The binder covers a mostly helical surface of an Hpt domain-containing protein from Celeribacter sp., where exposed hydrophobic side chains lie among polar and acidic ones. All structures and binding effects described here are computed, not measured.

Target sequence: MINISSLKTLENEIGYEDFMEVATLFLSEMDEALEKLPQIKDAPAMGDTLHFLKGASLNLGLTEFSELCISGEHHAKLGQIDAIDSAKIAEVYTASRHCLTDYLSGIGNTD

Starting nanobody, numbered sequentially along the chain: QVQLVESGGGLVQPGRSLRLSCAASGYPSSLLYMAWYRQAPGKQRELVASIFILGDTDYADSVKGRFTISRDNGKNTVYLQMNSLKPEDTAVYYCNVMFTSYWGQGTQVTVSS

Here is the predicted structure of the unmutated complex.
């Protein structure tokens, strides 16, 4: 569900406090993008949104979710919005989000 | 309050170069996502280049090989190096951070003889 190595890489690159702030902001931005996703009818706009979600998820180690975003971005670039299952994307995001927030809670309380 | 300060636009001849910069202030940490969009008169705003906090980049097909996006995480600043400029690159260029939230006011780039 999540790749801990990717999370540790990000933390090592920017430091613990920045990592926690960035992870929180990533989740907020992804939440907002996911809320809008079912309403997007313009293929370029859908592609831009899925491109962001792909990059954000890869940086946070959301491996399974990132695969759906990669596939969705590909379909959007071909103008195939109807092939993009936004409900499935949201379902996998919700599960991945829980795993990530649990991880973040764990490292914040390791004392 | 995040504030974005864009610079580097101008009027140049075809084949010349420009370097755009956008500094984000009012934000206490490194920004996850930084991007350049552009909008030519009568056209929709389009993504030109994007860069994430770990340095992964993407480019519009029309600018690949000519434009380079980069960032300085210590300054929350994103750059766009634009080489081999063409009249078709004429547009207002906008800095975007945090995908959904913050946009610059734009800087004009004009490529003309």
């Amino acid at each position: 569900m999540i790749n801990i190595s990717s999370l540790k890489t990000l933390e090592n690159e920017i430091g613990y406090e920045d990592f926690m702030e960035v992870a929180t902001l990533f989740l907020s931005e992804m939440d907002e993008a996911l809320e809008k996703l079912p309403q997007i009818k313009d293929a370029p706009a859908m592609g831009d949104t899925l491109h962001f979600l792909k990059g954000a998820s890869l940086n946070l180690g959301l491996t399974e979710f990132s695969e759906l975003c990669i596939s969705g971005e590909h379909h959007a670039k071909l103008g195939q919005i109807d092939a993009i299952d936004s409900a499935k994307i949201a379902e996998v995001y919700t599960a991945s989000r829980h795993c990530l927030t649990d991880y973040l809670s764990g490292i914040g309380n390791t004392d | 309050q995040v504030q974005l300060v864009e610079s580097g636009g101008g009027l140049v001849q075809p084949g010349r170069s420009l370097r755009l910069s956008c500094a984000a202030s009012g934000y206490p940490s490194s920004l996850l996502y930084m991007a350049w969009y552009r909008q030519a008169p009568g056209k929709q705003r389009e993504l030109v280049a994007s860069i994430f906090i770990l340095g992964d980049t993407d480019y519009a097909d029309s600018v690949k090989g000519r434009f380079t996006i980069s960032r300085d995480n210590g300054k929350n600043t994103v750059y766009l190096q634009m080489n081999s400029l063409k009249p078709e690159d004429t547009a207002v260029y906008y800095c975007n951070v945090m995908f959904t939230s913050y946009w610059g006011q734009g800087t004009q780039v004009t490529v003309s003889s």

Each design is compared with the baseline, the best sequence up to that point.

## Design 1: S50K/F99L

S50K/F99L gives a large predicted loss, with no reliable binding pose. In the baseline, CDR2 Ser50 hydrogen-bonds to target His51, and CDR3 Phe99 rests against target Asp48, Thr49 and Phe52. Either replacement could be responsible.

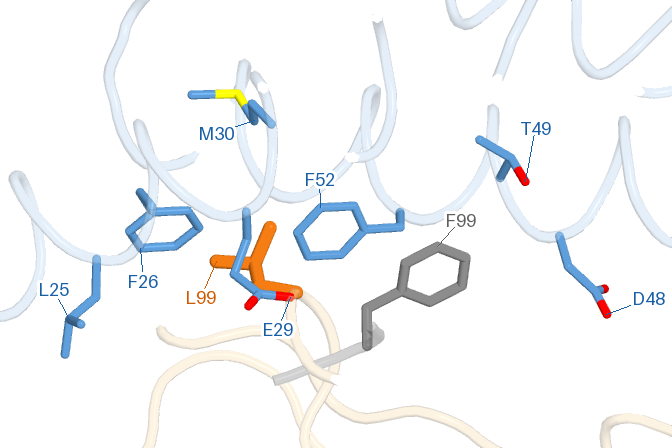
F99L, overlaid on the earlier pose near target Asp48, Thr49 and Phe52, with the old side chain gray, the new one orange and target residues blue. In every panel, a dashed line is a polar contact in that particular model; the text counts only contacts that most of the models share.

## Design 2: Y27V

Y27V is predicted to be tolerated, but is not retained. CDR1 position 27 gives up its contact with target Leu25. Possibly in compensation, binder Pro28 meets target Glu21 and Leu25, and binder Ser29 hydrogen-bonds to target Asp18.

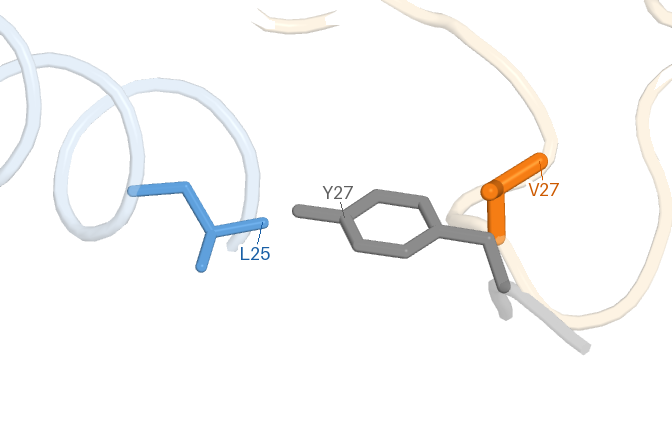
Y27V beside target Leu25.

## Design 3: D56I

With D56I, predicted affinity falls. CDR2 Asp56 only grazes target Asn59, and isoleucine only grazes target Leu58. Such marginal contacts do not explain the loss.

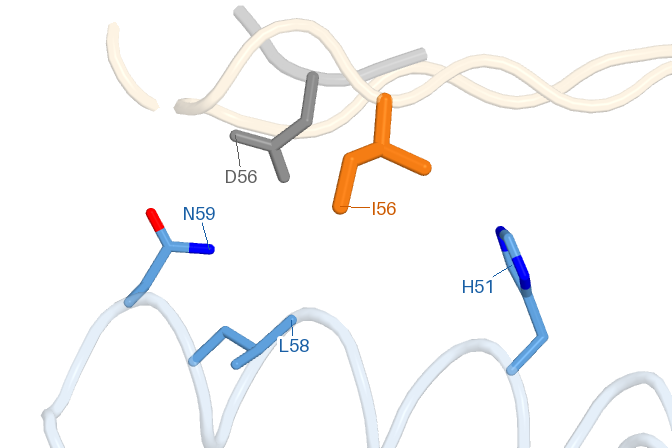
D56I near target His51, Leu58 and Asn59.

## Design 4: F99L/S101H

F99L/S101H is predicted to be damaging. Leu99 keeps target Phe52 but no longer reaches Asp48 or Thr49. In CDR3, His101 hydrogen-bonds to target Glu29 and Glu32, where serine bonded only to Glu29. Binder Leu32 gains target Asn59, while binder Tyr27 loses target Leu25 and the two chains' Phe52 residues separate. Lost packing may outweigh the added hydrogen bond.

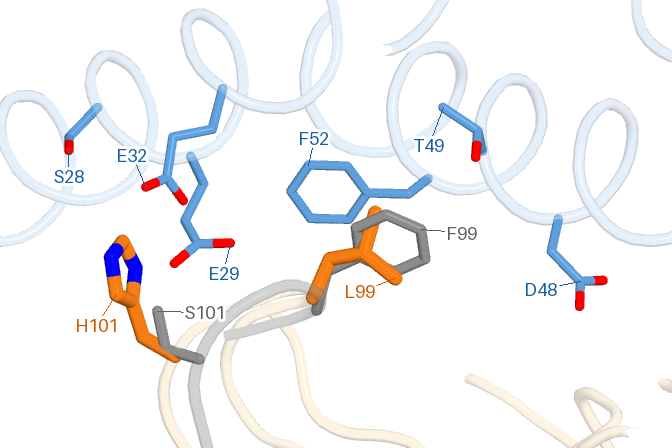
F99L/S101H among target Glu29, Glu32, Asp48, Thr49 and Phe52.

## Design 5: S30R/D56Q

S30R/D56Q brings a predicted gain and becomes the baseline. CDR1 Ser30 scarcely reached target Val22, whereas arginine lies against target Ile14. The longer, neutral Gln56 turns a marginal contact with target Asn59 into a hydrogen bond. Binder Leu32 and Ile53 gain target Leu25 and Phe26, respectively, although binder Asp58 loses its hydrogen bond to target His51. Greater reach may help at both positions, but their contributions cannot be separated.

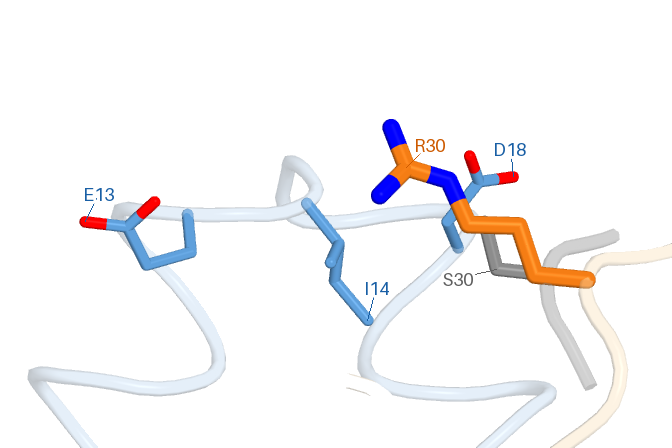
S30R near target Glu13, Ile14 and Asp18.

## Design 6: G55D

Predicted affinity increases with G55D, which is carried forward. Neither glycine nor aspartate at this CDR2 position touches the target consistently, so direct contacts offer no explanation.

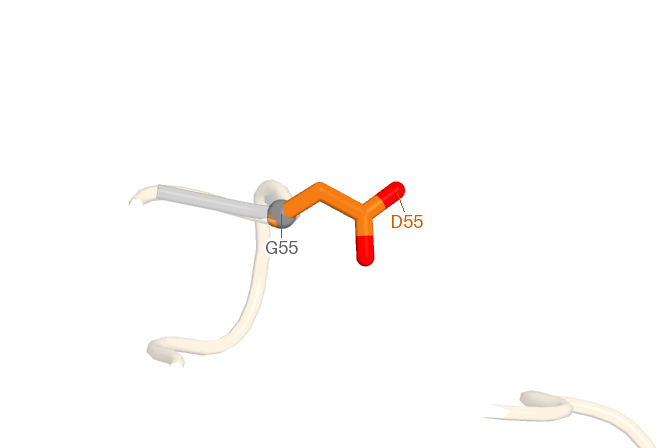
G55D, with no target residue close enough to be drawn.

## Design 7: F99L

F99L alone produces a predicted loss. Leucine again keeps target Phe52 while releasing Asp48 and Thr49. Binder Tyr33 gains target His51, but binder Thr100 loses its hydrogen bonds to target Glu29, and binder Asp58 its salt bridge to target Lys54. The larger phenylalanine ring probably fills this site and helps position CDR3.

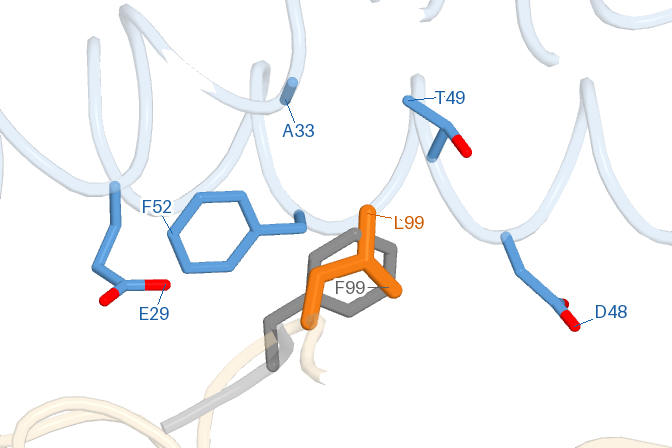
F99L near target Glu29, Asp48, Thr49 and Phe52.

## Design 8: Y33L/S50T

Predicted affinity falls sharply with Y33L/S50T, and no dependable pose emerges. CDR1 loses the Tyr33 ring that lay against target Phe52. Threonine keeps a hydroxyl at position 50, but its extra methyl might crowd the hydrogen bond to target His51.

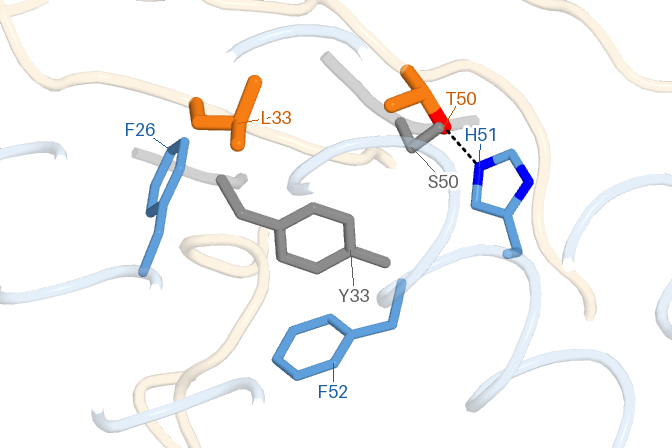
Y33L/S50T near target Phe26, His51 and Phe52.

## Design 9: D58W

D58W is predicted to be advantageous and joins the baseline. CDR2 Asp58 touched target His51 and formed a salt bridge with Lys54, but also sat near the like-charged Glu73. Tryptophan keeps only the His51 contact. A broad ring against histidine, together with relief of charge repulsion, plausibly outweighs the lost salt bridge.

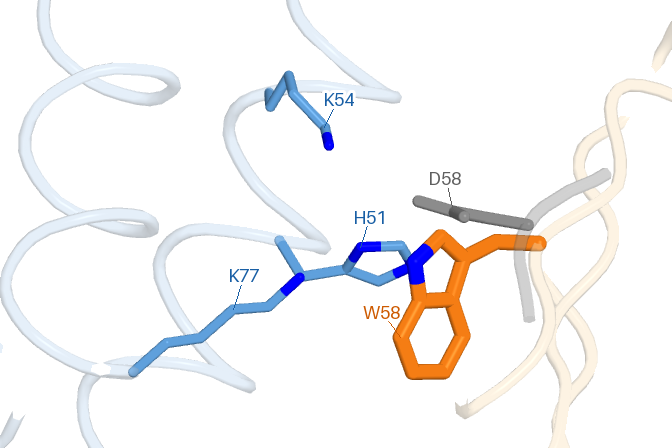
D58W near target His51, Lys54 and Lys77.

## Design 10: W58K

W58K causes a large predicted loss and leaves the pose uncertain. Lysine removes the ring from target His51 and would place a positive charge near target Lys54, both likely costs.

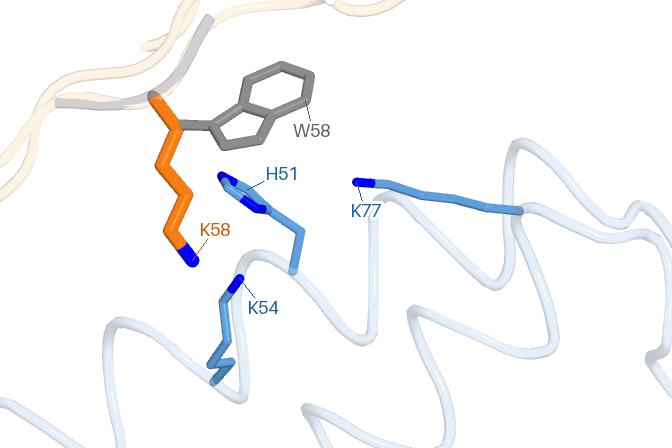
W58K, overlaid on the earlier pose near target His51, Lys54 and Lys77.

## Design 11: I53L/Q56I

For I53L/Q56I, predicted affinity decreases steeply, without a well-defined pose. Leucine reshapes the CDR2 side chain that fitted against target Val22 and Phe26, and Ile56 cannot replace glutamine's hydrogen bond to target Asn59. Isoleucine at 56 was already unfavorable alone, so the effect of Leu53 is unresolved.

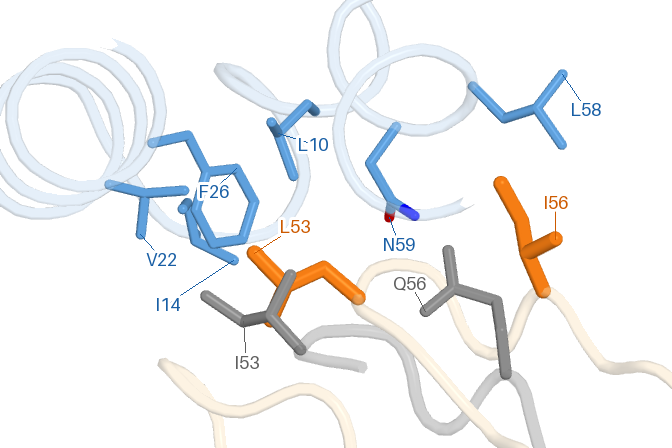
I53L/Q56I near target Val22, Phe26 and Asn59.

## Design 12: S50L/F99K

S50L/F99K is predicted to be severely damaging, and the binder cannot be placed with confidence. Leu50 has no hydroxyl to offer target His51. Lys99 substitutes a flexible, charged chain for the ring against target Asp48, Thr49 and Phe52, where it may be costly to bury.

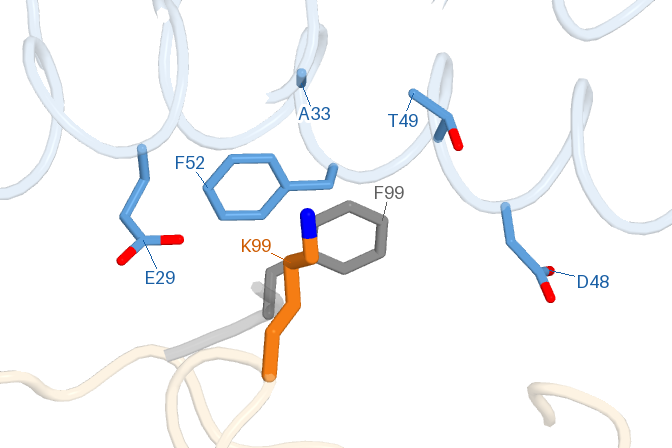
F99K near target Glu29, Asp48, Thr49 and Phe52.

## Design 13: L32T/Y33F

A large predicted loss follows L32T/Y33F. CDR1 Leu32 spanned target Val22, Leu25 and Phe26, but the smaller, more polar threonine reaches only Phe26. Phe33 keeps target Phe52 and adds His51, and binder Met98 gains target Phe52. Meanwhile, binder Phe52 parts from target Phe52, binder Ile53 from target Phe26, and binder Gln44 from its hydrogen-bond partner, target Asp42. Thinner hydrophobic packing is a likely cause, though the missing tyrosine hydroxyl could also matter.

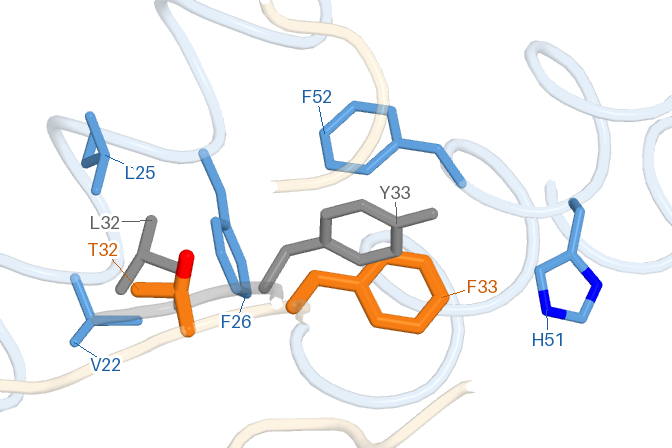
L32T/Y33F against target Val22, Leu25, Phe26, His51 and Phe52.

## Design 14: L32Y/Y33L

Predicted affinity decreases greatly with L32Y/Y33L, which yields no reliable pose. Tyrosine may be too bulky for leucine's place among target Val22, Leu25 and Phe26, while Leu33 again removes the aromatic partner of target Phe52.

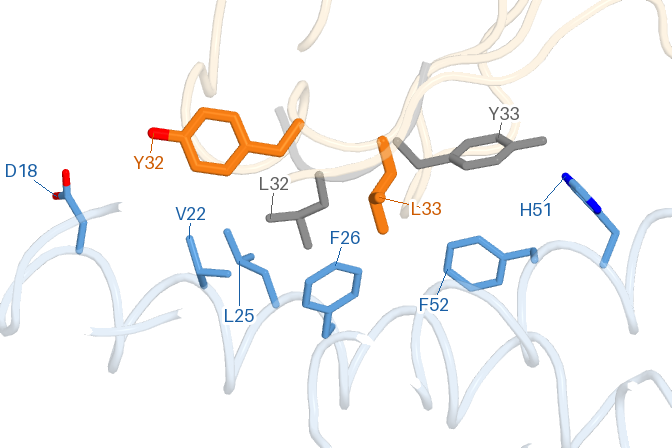
L32Y/Y33L, overlaid on the earlier pose near target Val22, Leu25, Phe26 and Phe52.

## Design 15: F52M

F52M by itself gives a large predicted loss. In CDR2, binder Phe52 contacts target Phe26, Phe52, Gly55 and Ala56, whereas methionine retains only Phe26 and Gly55. Hydrophobicity alone seems insufficient: a flat ring probably fits better between the target's aromatic side chains and the small residues beside them.

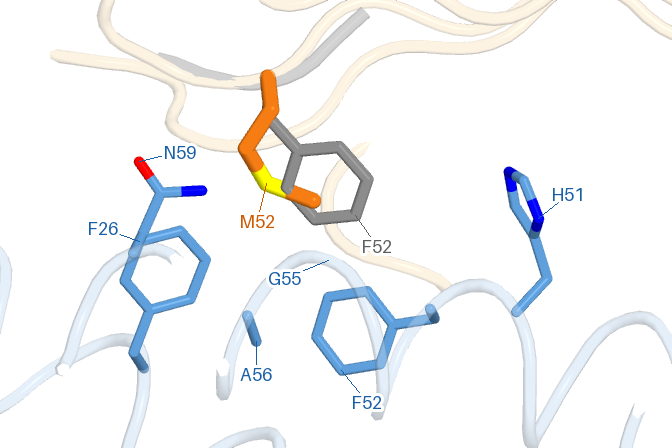
F52M among target Phe26, Phe52, Gly55 and Ala56.

## Design 16: T100D/S101K

Predicted affinity rises with T100D/S101K, and both replacements are kept. CDR3 Thr100 packed against and hydrogen-bonded to target Glu29 and Glu32, whereas Asp100 merely brushes target Lys36. Lys101 replaces serine's hydrogen bond to Glu29 with packing there and salt bridges to both glutamates. Binder Leu47 and Met98 also gain contacts with target Asp48 and Leu25, respectively. Charge complementarity probably contributes, although neither replacement is tested alone.

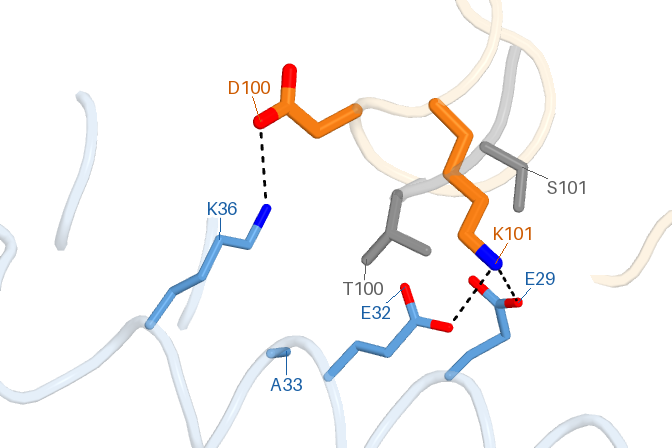
T100D/S101K near target Glu29, Glu32 and Lys36.

## Design 17: S50H/F52L

S50H/F52L is predicted to be strongly damaging, with no convincing pose. Histidine puts a bulky ring where serine hydrogen-bonded to target His51. Leucine, like methionine before it, lacks the ring that contacted target Phe26, Phe52, Gly55 and Ala56, which could be enough to explain the loss.

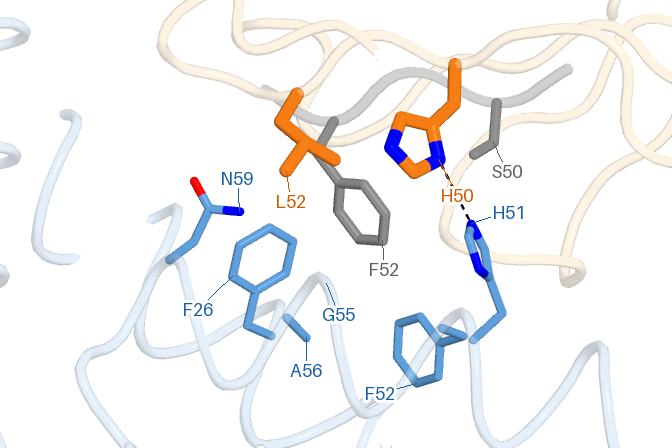
S50H/F52L near target Phe26, His51, Phe52, Gly55 and Ala56.

## Final design and target preferences

Design 16 is the best overall, carrying S30R/G55D/D56Q/D58W/T100D/S101K. It has a confidently modelled interface and a large predicted gain over the starting nanobody.

Final sequence: QVQLVESGGGLVQPGRSLRLSCAASGYPSRLLYMAWYRQAPGKQRELVASIFILDQTWYADSVKGRFTISRDNGKNTVYLQMNSLKPEDTAVYYCNVMFDKYWGQGTQVTVSS

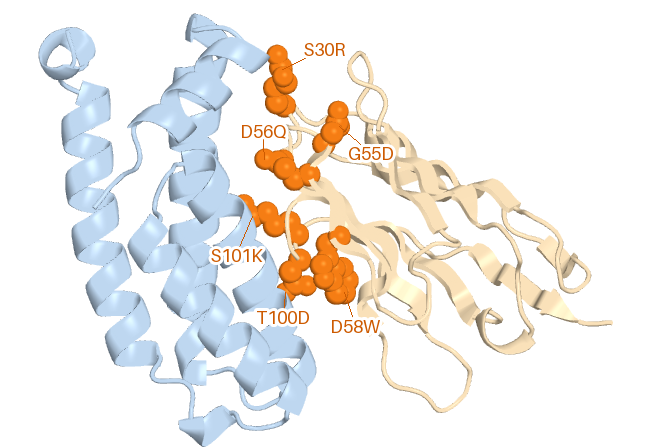
The final complex, with the target pale blue, the binder pale orange and side chains that differ from the start as orange spheres.

The predictions favor a close-fitting hydrophobic core. Phenylalanine at binder positions 52 and 99 has the most direct support, with both rings meeting target Phe52. Binder Tyr33 also contacts that residue, while binder Leu32 and Ile53 cover target Val22 and Phe26, although these positions change only in combinations. At target His51, the preferred partners are a large aromatic at binder position 58 and, less certainly, a small serine at 50.

Around this core, the predictions favor long polar side chains, each introduced as part of a pair: binder Lys101 toward target Glu29 and Glu32, binder Gln56 toward target Asn59, and binder Arg30, which forms a salt bridge with target Asp18 in the final model. Binder Asp55 is favored for reasons the contacts do not reveal. The choices predicted to weaken binding, and so best avoided, are nonaromatic residues at binder positions 52 and 99, isoleucine at 56, lysine at 58, and the tested combinations that alter positions 32, 33 or 50.